The target was phospholipase A2.

Target sequence: AESPGTGAGPAGSISLFPALALAGGNLLQFGVMIEKATGKLAALHYNDYGCYCGIGGSKQPVDQTDWCCHAHDCCYGRMAELGCDPKIEKYDFSVTRNNIVCAGRTECQRLTCDCDKTAALCFRGNASTYNRKYAHYPNKLCKGPTPPC

Starting minibinder: NEEEMKRILGEDYEKIVKMFSATPPEVLEKMISALENGEDAEDTGQKLLEEDPKLLGPLMLFLELVKRYGKEVTAKFLTMVLEAKRAAQ

The two are predicted to dock like this:
Amino acid sequence: AESPGTGAGPAGSISLFPALALAGGNLLQFGVMIEKATGKLAALHYNDYGCYCGIGGSKQPVDQTDWCCHAHDCCYGRMAELGCDPKIEKYDFSVTRNNIVCAGRTECQRLTCDCDKTAALCFRGNASTYNRKYAHYPNKLCKGPTPPC
Amino acid sequence: NEEEMKRILGEDYEKIVKMFSATPPEVLEKMISALENGEDAEDTGQKLLEEDPKLLGPLMLFLELVKRYGKEVTAKFLTMVLEAKRAAQ
Repeated sequence: AESPGTGAGPAGSISLFPALALAGGNLLQFGVMIEKATGKLAALHYNDYGCYCGIGGSKQPVDQTDWCCHAHDCCYGRMAELGCDPKIEKYDFSVTRNNIVCAGRTECQRLTCDCDKTAALCFRGNASTYNRKYAHYPNKLCKGPTPPC
Repeated sequence: NEEEMKRILGEDYEKIVKMFSATPPEVLEKMISALENGEDAEDTGQKLLEEDPKLLGPLMLFLELVKRYGKEVTAKFLTMVLEAKRAAQ
């Protein structure tokens, strides 16, 4: 039988919250990728946004940017099911005009980069509906059913 | 100077100043020293984060500024903030 598909629900944070397992290196690289893709500083614009861009995640995403974070959390959950730990997977990437090119010596590194790339491009593609009222959004205001991965 | 940094950092200037103004002076000193001495900014950020996980925000911002504006601009900006903090004591 296949493993459950959602191992990363509340654990899949993209706000780069601290973890003792040296996640700072990987989480800091995601922030740089976001900045290169969007022109926005991740620490200021995508930390604690909505219901899923930050610590934990539950209930209905508030907008398309928040859905990017929900999908990113799910992507990290799939990496965990494969035996990868995305918080410690250190990858390389380069940015060309409108693309991000992932590199990594291991499959886990490359797959983790793909999760982060998808989220960064998702943020860029949804910049027009980004709303500052959802920055630093209190989790208690999140409502509705929690979508499955 | 402040006007030059406002032009470089743009709309985010006030938020960036706010975050680094709330950062302990000794952390700012370590960030500046790392850039001026040619140390790896990511390694510096990693070590500081291990010492105090509450520094994640300012460390993310530090690395983002280095990547976007380079080491020289970032060190000048952080020095300006540190000097302003000390003058306000």

All structures and binding effects here were computed rather than measured, and the predictions could be mistaken.

## Round 1: L63→W

L63, on binder helix 5, rested against target L28. When the L63→W variant was examined, predicted binding was about level with the parent, the best design so far. The tryptophan only grazed target L28, so its extra bulk apparently added no useful packing. The parent was kept.

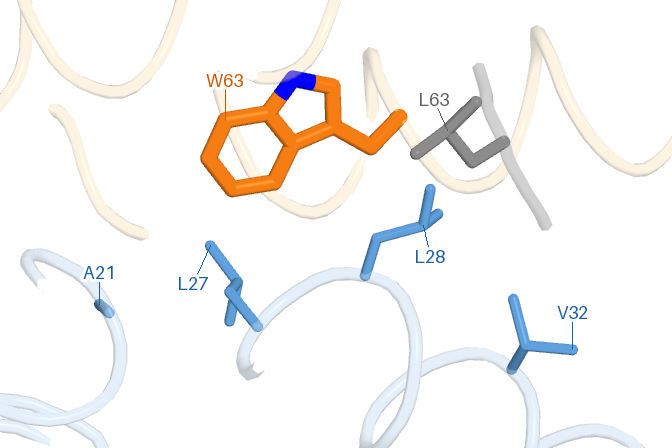
L63→W near target L28 and V32, with the old side chain gray, the new one orange and target residues blue. Here and below, any dashes link polar atoms that lie close in one sampled model; the description keeps to bonds found in a majority of the models.

## Round 2: Q46→Y and L56→Y

Binder Q46 (helix 4) lay against target G25, while L56 (helix 5) brushed target L28. With tyrosine at both positions, predicted affinity held roughly steady.

Y46 covered target A23, G24, G25 and L28 and hydrogen-bonded to the backbone of both glycines, while Y56 reached target L27 and N47. Binder L61 and E64 lost contact with target L41 and G31, respectively, which may have offset the additions. Neither substitution was kept.

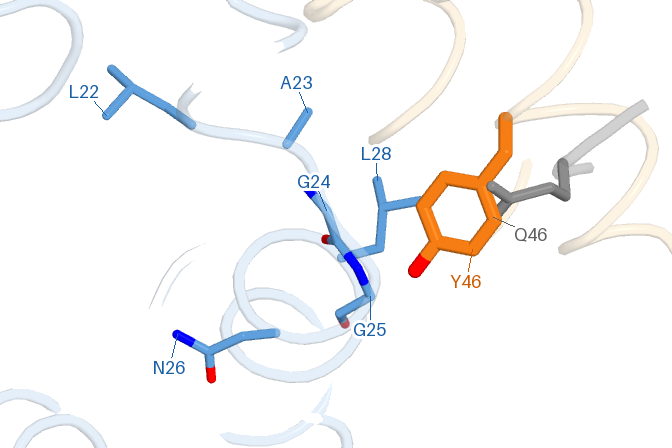
Q46→Y beside target A23, G24, G25 and L28.

## Round 3: M19→I

M19, on binder helix 2, made only glancing contact with target A43 and L44. The M19→I complex was modelled to bind about as tightly as the parent. Isoleucine still just skimmed target L44, and binder I16 shifted from target L41 to L44. Position 19 seemed too peripheral for this swap to matter, and methionine stayed.

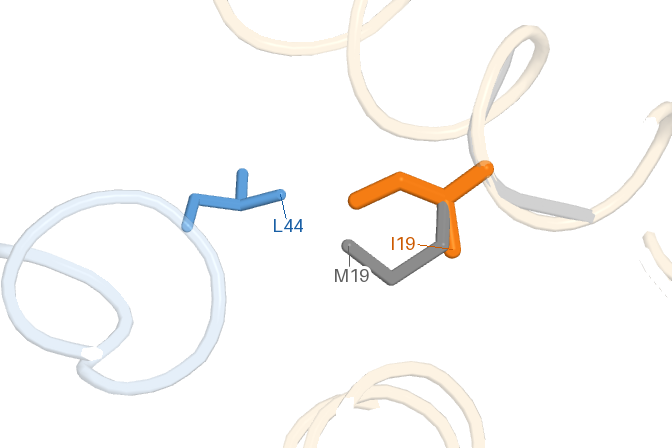
M19→I near target L44, with the old binder overlaid on the new pose.

## Round 4: M60→I

Binder M60, on helix 5, nestled against target L28, A42 and A43. Compared with the parent, M60→I produced roughly equivalent predicted binding. The shorter, branched side chain retained only target A43, while binder R68 picked up target L41. A smaller hydrophobic residue appeared adequate here, but the parent stood.

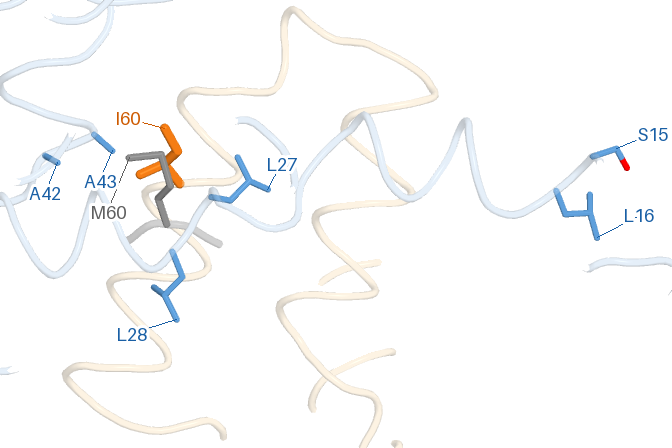
M60→I among target L27, L28, A42 and A43.

## Round 5: L61→W

Binder L61, also on helix 5, sat against target L41 and L44. As a result of L61→W, a great deal of predicted affinity was lost. The variant had no reliable placement on the target, so its contacts could not be read. The indole was plausibly too large for a snug fit between leucines, and it was dropped.

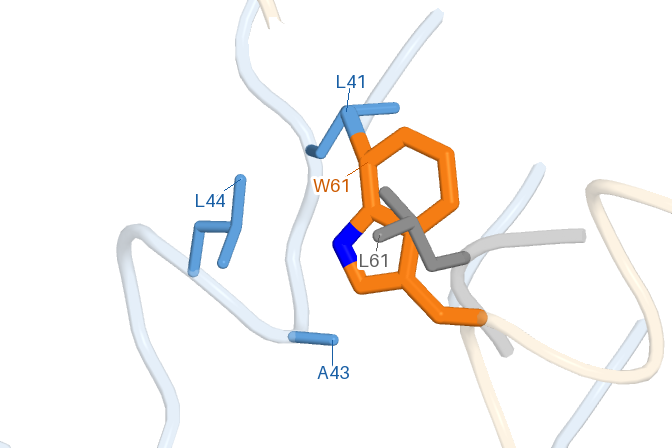
L61→W next to target L41, A43 and L44.

## Round 6: M60→I and L63→A

Both binder residues touched target L28, and M60 also met target A42 and A43. With both substitutions in place, binding was expected to stay about level with the parent. I60 contacted target L28 and A43, while A63 only brushed target V32. This suggested that a large side chain at 63 was dispensable. The parent was unchanged.

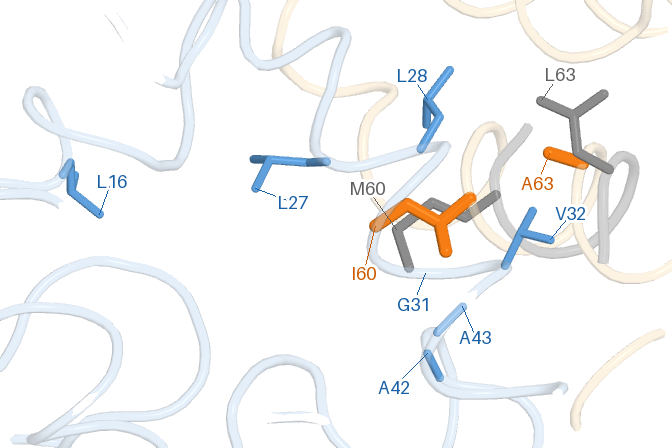
M60→I and L63→A with target L28, V32, A42 and A43.

## Round 7: Q46→M

Methionine replaced the binder's polar Q46, which bordered target G25. The computed result was approximate parity with the parent's binding. M46 lay on target G24 instead, and other contacts shuffled: binder E42 met target L28, while I16 and L61 both left target L41. These trades may have cancelled out, and the substitution was not kept.

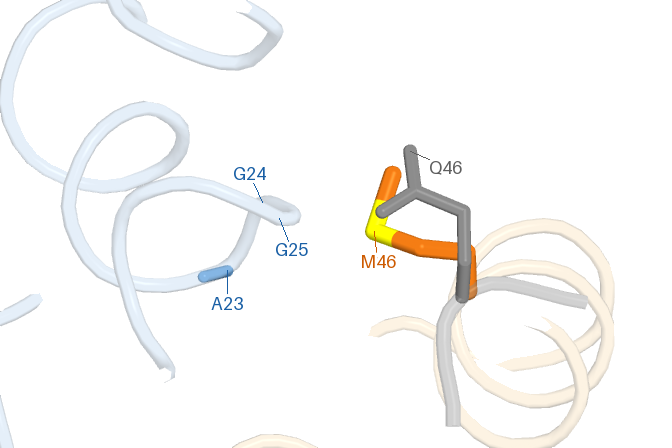
Q46→M by target A23, G24 and G25, with the old binder overlaid on the new pose.

## Round 8: E50→D and L61→K

Binder E50, on helix 4, had no lasting target contact, whereas L61 leaned on target L41 and L44. When the binder carried both substitutions, its predicted affinity fell sharply, and no dependable pose emerged. Burying a lysine's charge among leucines was the likelier cause, although E50→D was never tested alone. Both were discarded.

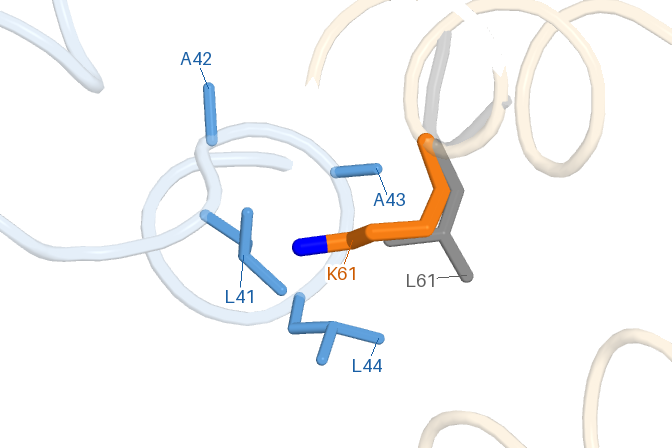
L61→K near target L41 and L44, with the variant overlaid on the parent's pose.

## Round 9: L59→R

L59, on binder helix 5, lightly touched target L28. The L59→R complex was predicted to bind less tightly than the parent. Its pose was too uncertain to explain the loss, but a long, charged side chain could have disturbed the hydrophobic surroundings of target L28 or the binder's own packing. Leucine stayed.

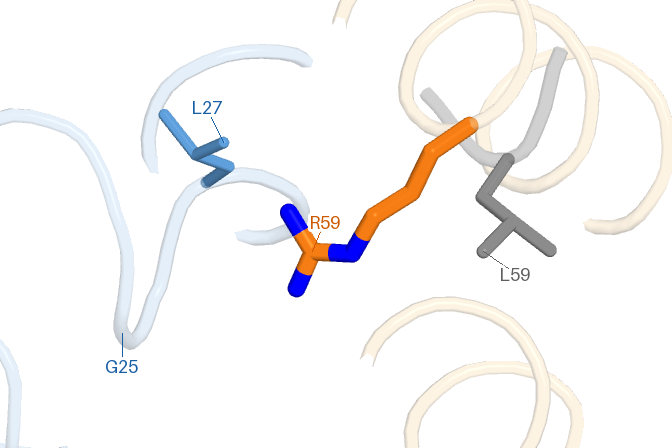
L59→R near target G25 and L27.

## Round 10: E42→L

E42, on binder helix 4, made no consistent contact with the target. Relative to the parent, E42→L produced tighter predicted binding.

L42 settled against target L28 and Q29. Binder L59 also closed onto target L28 as L63 drew away, and R68 met target L41. Leucine probably helped bury target L28, a job poorly suited to a carboxylate that prefers water. This variant became the parent.

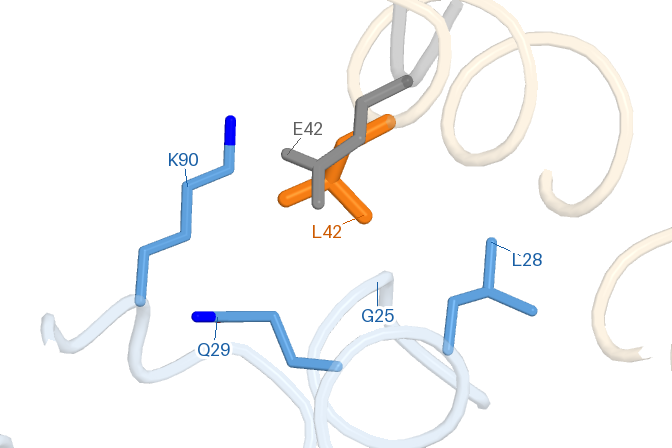
E42→L beside target L28 and Q29.

## Round 11: Q46→T and K71→M

In the new parent, binder Q46 touched target G25 and hydrogen-bonded to target K90, while K71, on helix 6, had no stable target partner. With these two substitutions, predicted affinity was gained.

T46 stayed on target G25 without the hydrogen bond, and M71 still made no steady contact. Binder M60 added target N47, and L63 added target V32. The binder may have seated better, but the contacts gave no clear explanation, and neither substitution could be credited alone. Both were carried forward.

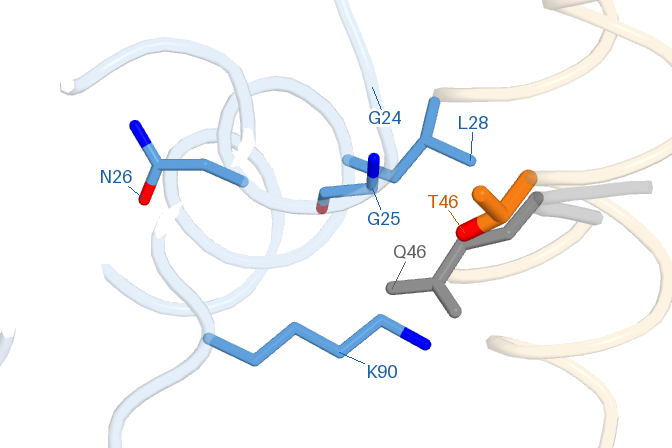
Q46→T with target G24, G25 and K90.

## Round 12: L49→D and K67→E

Binder L49 (helix 4) covered target A23, G24 and L28, and K67 (helix 5) lay along target V32. Once both were made acidic, binding was expected to decrease relative to the parent.

E67 kept target V32 and formed a salt bridge with target K36. D49, however, lost steady contact, and binder T46, M60 and L63 also gave up packing. Removing hydrophobic cover at 49 probably outweighed the new ion pair, though the effects were not separated. Neither substitution was kept.

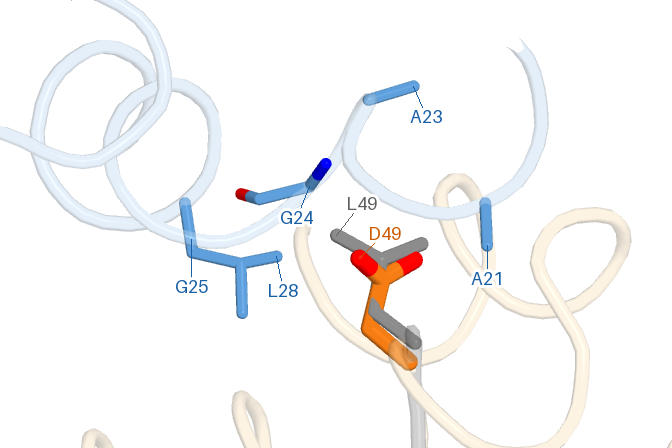
L49→D near target A23, G24 and L28.

## Round 13: K15→A

K15, on binder helix 2, rested on target L44. Modelled binding of the K15→A variant came out about even with the parent. Alanine still reached target L44, suggesting that lysine's length and charge contributed little overall. The parent was retained.

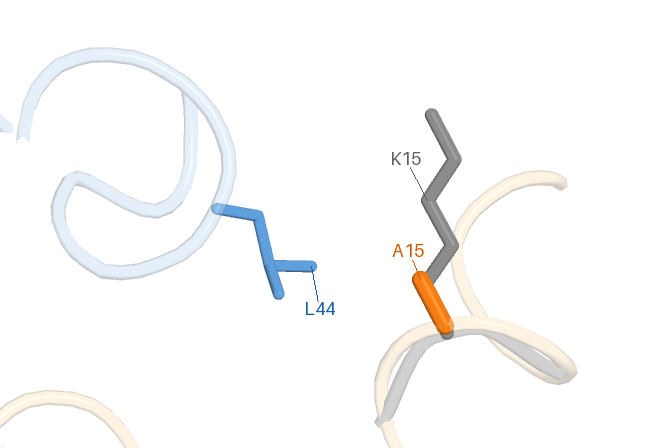
K15→A beside target L44.

## Round 14: K67→S

Binder K67, still lying along target V32, was this time changed alone. With serine there, predicted affinity rose.

S67 gave up target V32, as did binder L63, and hydrogen-bonded to target K36. A small, neutral hydroxyl likely suited that lysine better than a second positive charge did. This also pointed toward L49→D as the main liability in round 12. The variant became the parent.

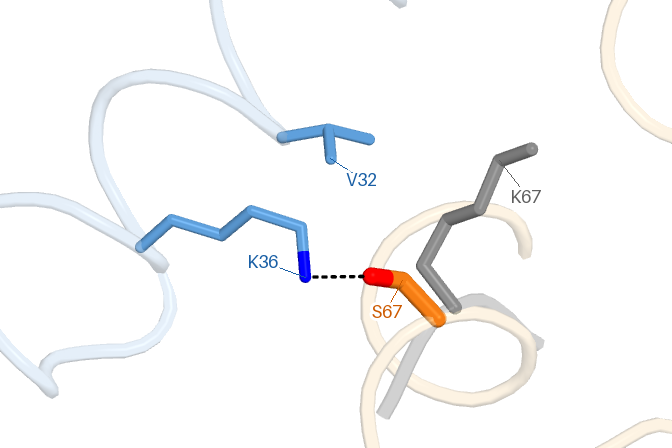
K67→S with target V32 and K36.

## Round 15: R68→W

Binder R68, on helix 5, contacted target E35 and L41, forming a salt bridge with the former and a hydrogen bond to the backbone of target G39. The R68→W complex was computed to bind less tightly than the parent. Tryptophan kept only the packing against target E35. The loss probably reflected arginine's charge and hydrogen-bonding reach, which an indole could not replace, so R68 stayed.

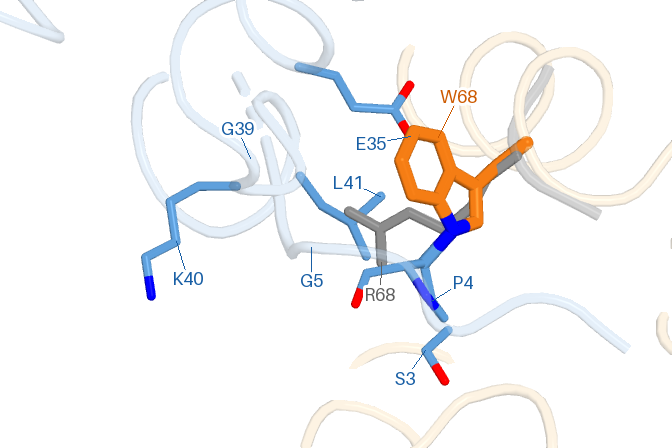
R68→W near target E35, G39 and L41.

## Round 16: M60→Y

Binder M60 now fitted among target L28, A42, A43 and N47. Compared with the parent, M60→Y produced much looser predicted binding.

Y60 touched target L27, L28, G31, A43 and N47 and hydrogen-bonded to the backbone of target L27. It lost target A42, while binder L49 left target G24 and L56 left target L27. The contacts alone did not explain so large a drop. Since isoleucine had been tolerated, the rigid ring may have crowded the site and displaced its neighbours. It was not kept.

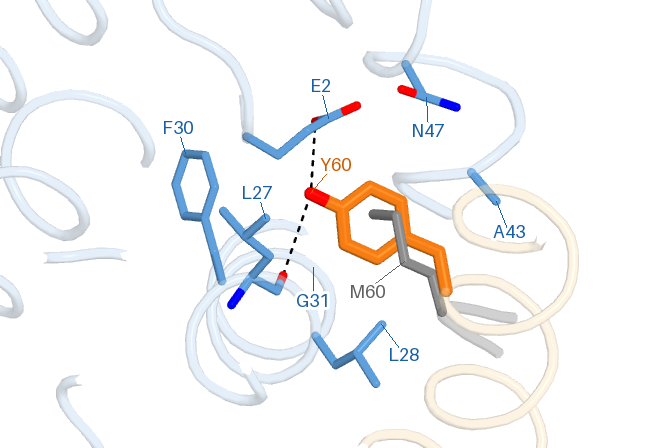
M60→Y among target L27, L28, G31, A43 and N47.

## The best design and what the predictions favored

The best design came from round 14 and carried E42→L, Q46→T, K67→S and K71→M. Its predicted binding was far better than the start's, and its interface was modelled with confidence.

Final sequence: NEEEMKRILGEDYEKIVKMFSATPPEVLEKMISALENGEDALDTGTKLLEEDPKLLGPLMLFLELVSRYGMEVTAKFLTMVLEAKRAAQ

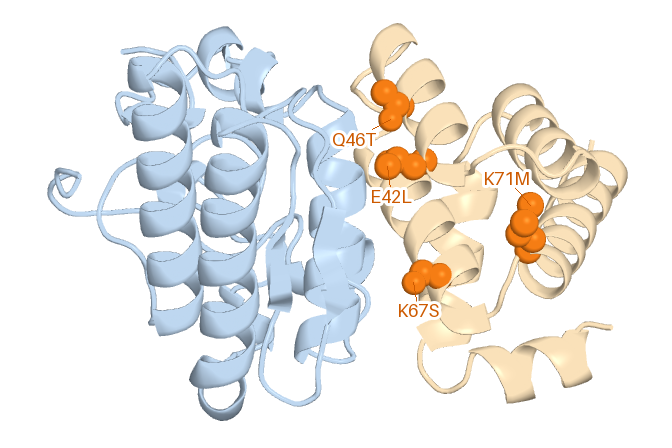
The final complex, with the target pale blue, the binder pale orange and side chains that differ from the start as orange spheres.

The predictions favored aliphatic cover over two hydrophobic patches. Binder L42, L49, L59 and M60 surrounded target L28, while I16 and L61 met target L41. Leucine suited 42 and 61, and either methionine or isoleucine served at 60.

Around those patches, they favored matched polar partners: arginine at 68 for target E35 and G39, and serine at 67 for target K36. Binder E64 hydrogen-bonded to the backbone of target A42 and A43, and D43 paired with target K90, though neither was varied. Binder T46 and M71 were supported only as a pair, while positions 15, 19 and 63 tolerated the substitutions tried.

The predictions disfavored bulky aromatics at 60, 61 and 68, arginine at 59, and probably charge at 49 and 61. Extra contacts alone did not ensure better predicted binding, which seemed to depend more on each side chain fitting its site in size and polarity.